A phenylalanine sits amid the helical surface of our target, a tail assembly chaperone, with both nonpolar and charged side chains around it. We approach it with a 69-residue minibinder.

The target: MERTIALGAFSFVATPREDDLAVSIIFDGRELNATEFNPKREVPIAEMLADQSRQEDLFLAMHTLRETAFMVGIGAIALDEPVRDAFFEAAEKAVEQAVVEAESFQATKH

The starting binder: SLEEIIEEFIRRNGADPVLARGLRRFAELAEDSEEYQRLLRDLLERLREAGGDPVETQRAIRDFARALR

Backbone model:
């Protein structure tokens, strides 16, 4: 079962496979990239994905976004100049949002 | 080489899995030129100074990507 993760202007679609987890990044209505995770696990990947927290979602999103930023930077993912500029602006805002969300997790009084 | 520079950085300083994958992908895809090696060393120093801060890390990557143009 696929899991969709929203962060800022990006959507990430995590798809369990037999031996890994495929994560696509969608920006401006387009799939820009897909990356693969090979998690060490005691349970099937589909079961892990179905029970995933927002914190784990943010980990997958940030990993995929960062790899995509490198690939856009070297030209491995070709974007027209306006879309390229928008991608980096959106990427910074997405990272800022992830930090704010992580801080809200930590803001629970103990 | 780009790969050698990256792996030495990871060995000496550590990097979380998110950062390490991105750096290794760069080494796989980019030309191994002296200019790119210099840009990479500048990036890595900035990442070390960021100390794992996510916002400063993204800014360093953004600026590096702009310089690769």
């Amino acid at each position: 079962m696929e899991r969709t993760i929203a962060l800022g202007a990006f959507s990430f679609v995590a798809t369990p496979r037999e031996d890994d987890l495929a994560v696509s990044i969608i920006f401006d209505g387009r799939e820009l990239n897909a990356t693969e995770f090979n998690p060490k696990r005691e349970v099937p990947i589909a079961e892990m994905l179905a029970d995933q927290s927002r914190q784990e979602d943010l980990f997958l999103a940030m990993h995929t976004l960062r790899e995509t930023a490198f690939m856009v930077g070297i030209g491995a993912i070709a974007l027209d100049e306006p879309v390229r500029d928008a991608f980096f602006e959106a990427a910074e805002k997405a990272v800022e949002q992830a930090v704010v969300e992580a801080e809200s997790f930590q803001a629970t009084k103990h | 080489s780009l790969e050698e520079i990256i792996e030495e950085f990871i060995r000496r300083n550590g990097a979380d899995p998110v950062l390490a994958r991105g750096l290794r992908r760069f080494a796989e895809l980019a030309e191994d030129s002296e200019e790119y090696q210099r840009l990479l060393r500048d990036l890595l120093e900035r990442l070390r100074e960021a100390g794992g801060d996510p916002v400063e890390t993204q800014r360093a990557i953004r600026d590096f990507a702009r310089a690769l143009r």

That phenylalanine is the target's F70, and the binder faces the site mainly with helices 2 and 4. Each step mutates the parent sequence, meaning the best design so far. Every structure, and every verdict on binding, is computed rather than measured.

## Step 1: Two phenylalanines

Tighter or looser binding after G22F+P54F? Looser, by prediction. In helix 2, G22 grazes target F70, while P54 in helix 4 rests on target V99. Both gain a bulky ring, but the variant cannot be placed reliably, so we cannot say how either ring sits.

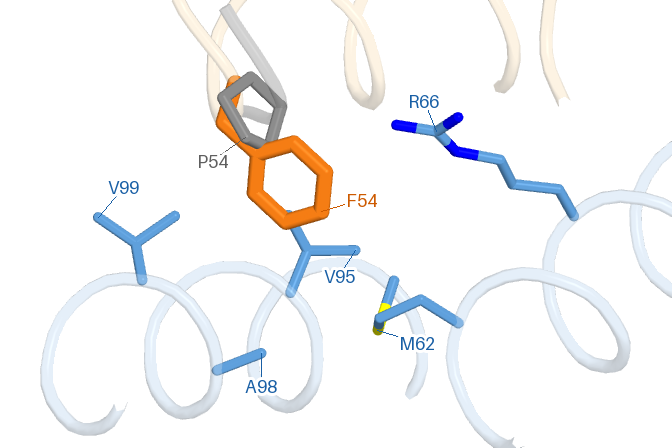
P54F near target M62, R66, V95 and V99, with the old side chain gray, the new one orange and target residues blue. The close-ups each come from a single predicted structure, whose polar contacts are dashed; some don't hold up in repeat predictions, and the text doesn't count them.

## Step 2: Two arginines and a valine

If we introduce R21N+V55Y+R69I, does binding go down? Yes, it is predicted to drop. Binder R21 forms a salt bridge with target E67, V55 touches target E96, and R69 lies near the like-charged target R84. Losing the bridge may outweigh any relief from repulsion, though the new contacts are uncertain.

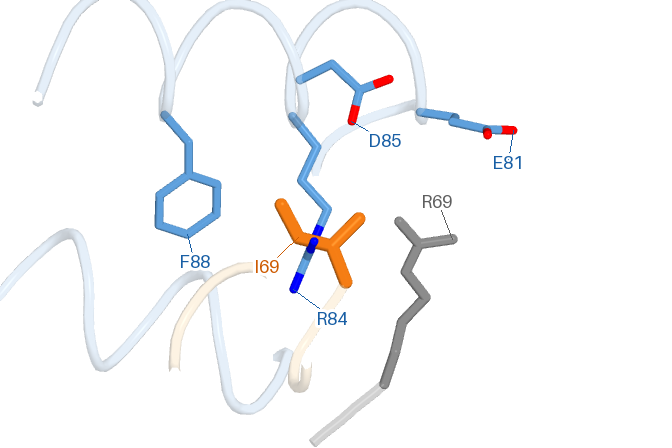
R69I, overlaid on the parent's pose, near target R84, D85 and F88.

## Step 3: Position 22

Would the binder bind better or worse after G22F alone? Worse, the model suggests, and it finds no dependable pose. Glycine takes almost no room beside target F70, so perhaps this parent sequence cannot easily accommodate a ring there.

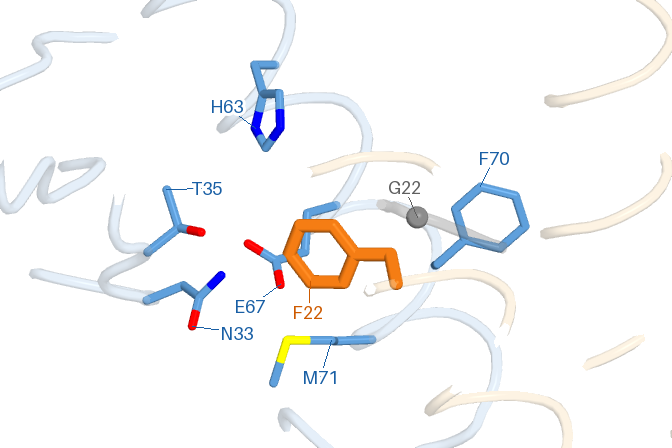
G22F, overlaid on the parent's pose, near target E67, F70 and M71.

## Step 4: Three nonpolar positions

What does V18I+L19E+I61F do to recognition of the target? Predicted recognition suffers. All three binder residues lie by target R66, and I61 also meets target F70. Glutamate could in principle pair with the arginine, but no trustworthy pose emerges. A buried charge or a crowded ring might be responsible.

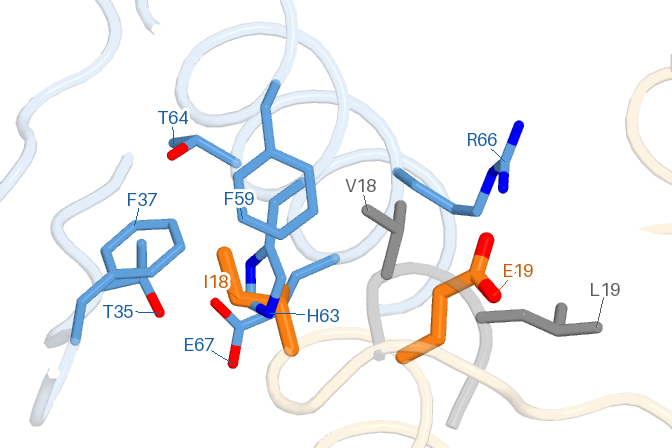
V18I+L19E, overlaid on the parent's pose, near target H63, R66 and E67.

## Step 5: Helix 4 and the tail

Is P54F+F64G+L68K an improvement or a regression? A predicted regression, with the new contacts unresolved. Binder F64 covers target F70, and L68 covers target I74. Glycine removes a ring and tends to loosen helices, while lysine brings charge to a nonpolar contact, so either could hurt.

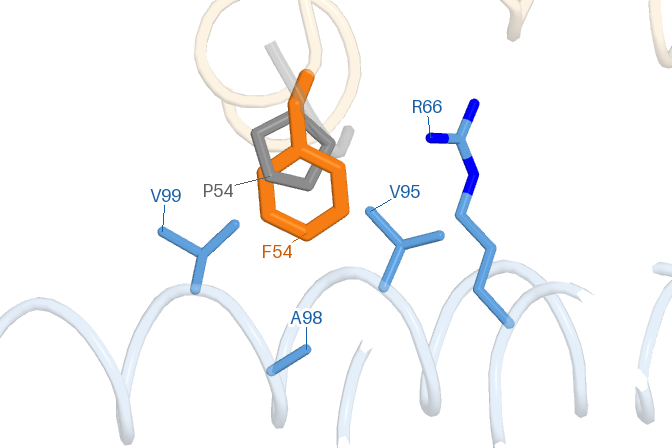
P54F near target R66, V95 and V99.

## Step 6: Position 65

Is binding preserved with A65R? No, it is computed to weaken. The binder's small A65 nestles against target G73 and F88, with a backbone hydrogen bond to target R84. A long, positive arginine may be awkward in this parent sequence, although its placement is unclear.

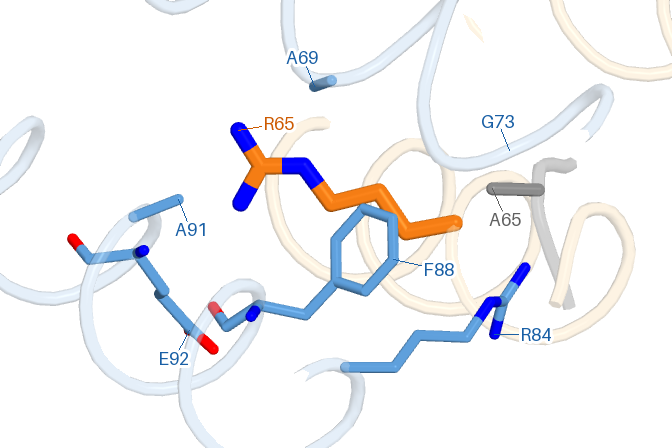
A65R, overlaid on the parent's pose, near target G73, R84 and F88.

## Step 7: Helix 3

Tighter or looser after R46A? Looser, according to the model, which settles on no firm arrangement. Binder R46 has no lasting contact with the target, so the contacts do not explain this result.

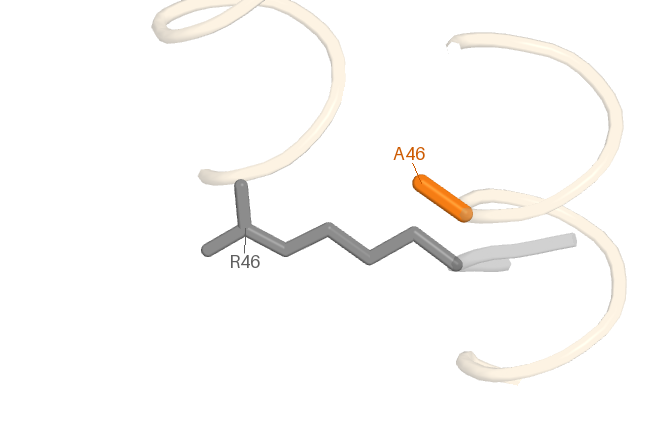
R46A, with no target residue close enough to draw.

## Step 8: Rearranging charge

So if we introduce R21H+Q58E+A65R, does binding fall? Yes, it is expected to. Histidine probably gives up the salt bridge from binder R21 to target E67. Glutamate brings charge toward the target's nonpolar A91 and V95, and arginine again replaces the small alanine. Without a credible pose, we cannot divide the blame.

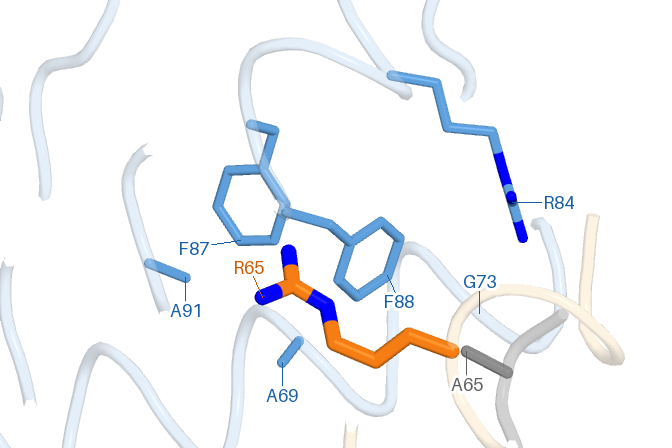
A65R, overlaid on the parent's pose, near target G73, R84 and F88.

## Step 9: Helices 3 and 4

Would the binder do better or worse with L47I+Q58L+A65R? Better, by prediction, and this becomes the parent sequence. Binder L58 keeps glutamine's contacts with target A91 and V95, a nonpolar patch that plausibly suits leucine. Binder R65 lies along target G73, R84 and F88 despite the like charge, and position 47 still makes no steady contact.

Elsewhere, binder D16 gains a salt bridge to target R66, while R25 loses its bridge to target E67. Since A65R alone was unfavorable, its companions evidently matter, though neither is tested singly.

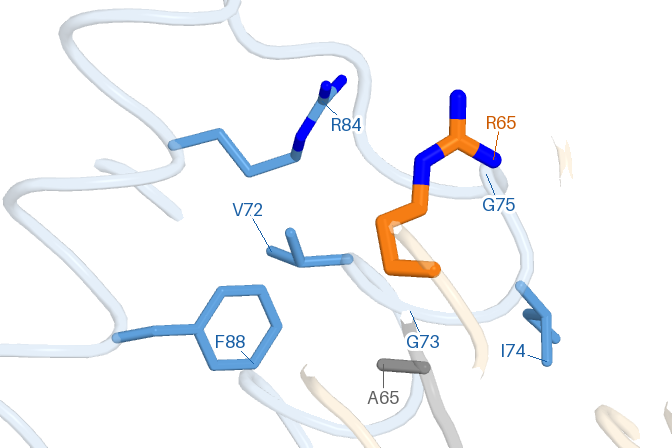
A65R near target G73, I74, R84 and F88.

## Step 10: Reshaping nonpolar side chains

How does V18A+F26M+L68I affect recognition? It suffers badly in the prediction. Binder V18 leans on target E67, F26 presses on target I74, and L68 just brushes target G73. Shortening the valine and removing the ring may erode helix 2's packing, but no reliable structure confirms this.

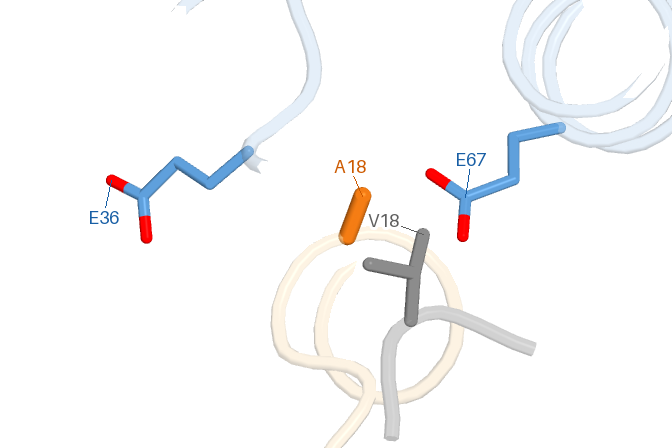
V18A near target E36 and E67.

## Step 11: Three charged positions

Is D16E+R62Q+R69Y an advance or a regression from the parent sequence? A large predicted regression, with no convincing pose. Binder D16 pairs with target R66, R62 lies against target F88, and R69 has no steady partner. A longer acid might disturb the pairing, or glutamine might cover the ring less well.

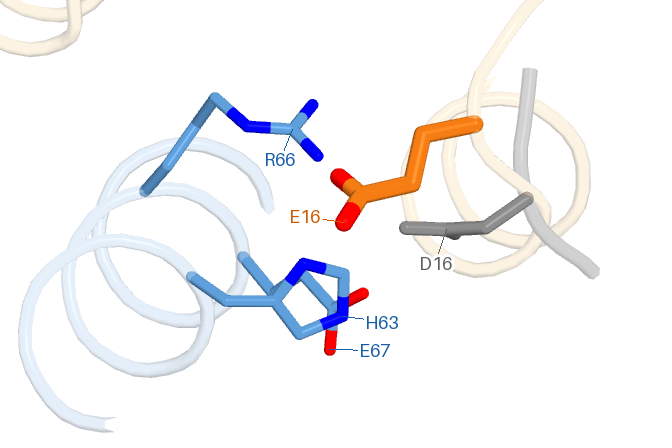
D16E, overlaid on the parent's pose, near target H63, R66 and E67.

## Step 12: Position 54

Is binding preserved with P54F alone? Preserved and improved, the model says, so we carry it forward. Where proline touched only target V95, phenylalanine also reaches target M62, L65 and R66, apparently filling space between two helices. Binder I61 gains contact with target A69 as well. In steps 1 and 5, the companion mutations or the different parent may have hidden this benefit.

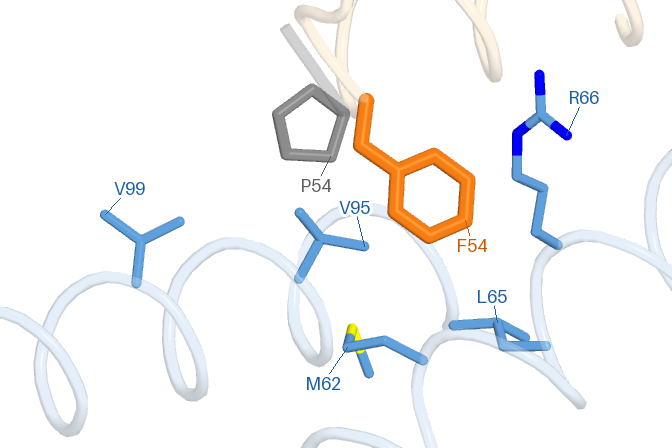
P54F near target M62, L65, R66 and V95.

## Step 13: Position 61

Tighter or looser after I61Q? Far looser, as computed. From helix 4, I61 sits against target A69, F70 and F88. The variant's placement is uncertain, but a polar amide would probably shed water there with few hydrogen-bond partners to repay the cost.

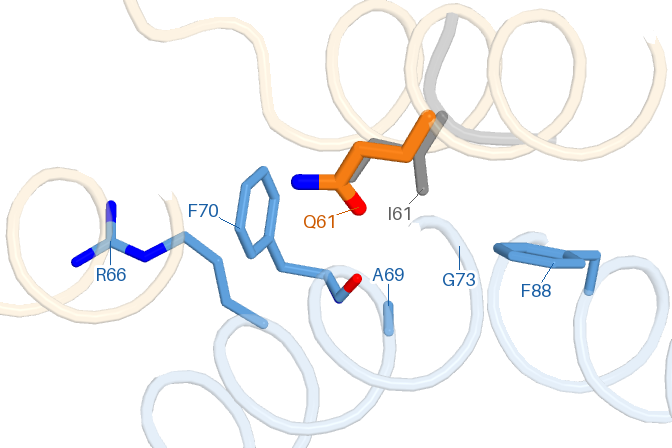
I61Q near target A69, F70 and F88.

## Step 14: Three polar positions

If we introduce N13T+D16S+R62L, does binding go down? Yes, predicted binding drops. Binder N13's hydrogen bond to target R66 disappears, and L62 touches target F88 and E92 but cannot keep arginine's salt bridge to E92. Serine removes a like charge near target E67, and packing grows elsewhere around target R66 and F70, seemingly too little to compensate.

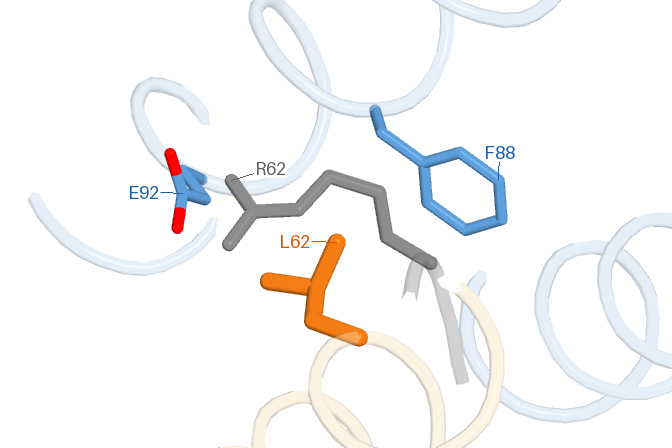
R62L near target F88 and E92.

## Step 15: A hydroxyl and a charge reversal

Better or worse after F26Y+R62E? Much worse, the calculation suggests, with no secure pose. Tyrosine adds a polar group where binder F26 meets target I74. Glutamate replaces binder R62, the salt-bridge partner of target E92, so repulsion is a likely contributor, though the mutations are not separated.

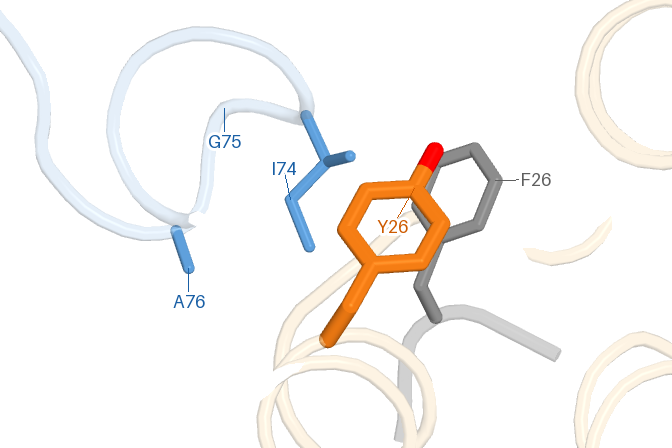
F26Y near target I74, G75 and A76.

## Step 16: Positions 22 and 55

What does G22F+V55I do to recognition? Predicted recognition improves greatly, and both mutations are kept. Glycine only skimmed target I74, whereas binder F22 lies against target E67, F70 and M71. Binder I55 retains valine's contacts with target E92 and V95, and R21 forms a salt bridge with target E67.

The ring looks like the explanation, yet G22F alone was unfavorable in step 3. It may need the intervening mutations, V55I, or both.

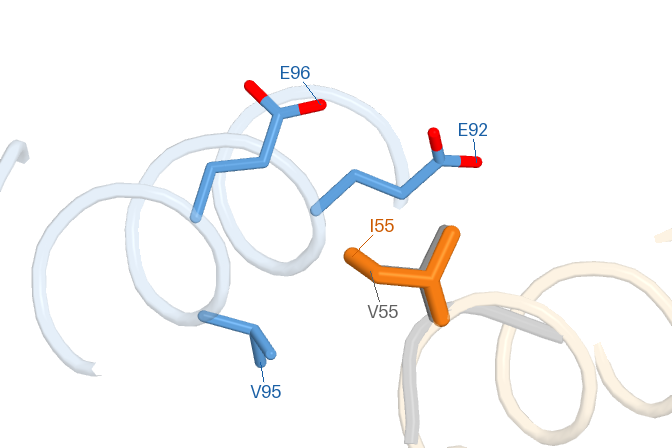
V55I near target E92, V95 and E96.

## What does this target want?

The best design comes from step 16. It carries G22F+L47I+P54F+V55I+Q58L+A65R and is predicted to bind far better than the start, with a confidently modelled interface.

Its sequence: SLEEIIEEFIRRNGADPVLARFLRRFAELAEDSEEYQRLLRDLLERIREAGGDFIETLRAIRDFRRALR

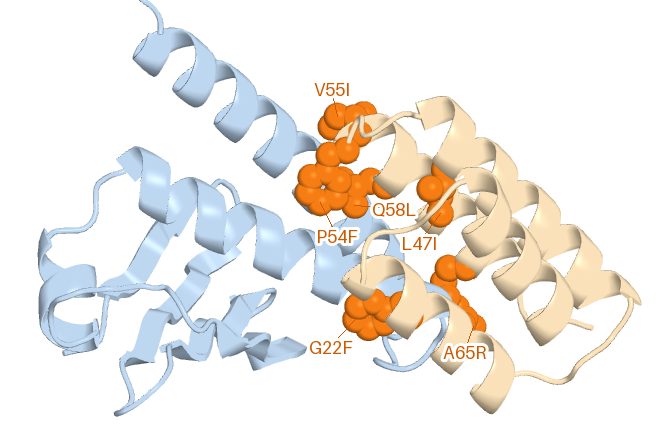
The final complex, with the target pale blue, the binder pale orange and side chains that differ from the start as orange spheres.

The predictions favor a broad nonpolar center. The clearest evidence, from single mutations, supports an aromatic ring at binder position 54, reaching target M62, L65 and V95, and a hydrophobic side chain at 61, against target A69, F70 and F88. With less direct support, the binder's aromatic F22 covers target F70 and M71, F26 covers target I74, and the aliphatic I55 and L58 line the target helix bearing A91 and V95.

Around this center they favor complementary charges: binder D16 with target R66, binder R21 with target E67, binder R59 and R62 with target E92, and the binder's own R66 with target D85.

They disfavor polar glutamine at binder position 61, and every combination that replaces binder D16, R21, F26 or R62 fares worse. Bulky side chains at binder positions 22 and 65 are favored only alongside other mutations, so a mutation that fails in one parent sequence can be worth trying in another.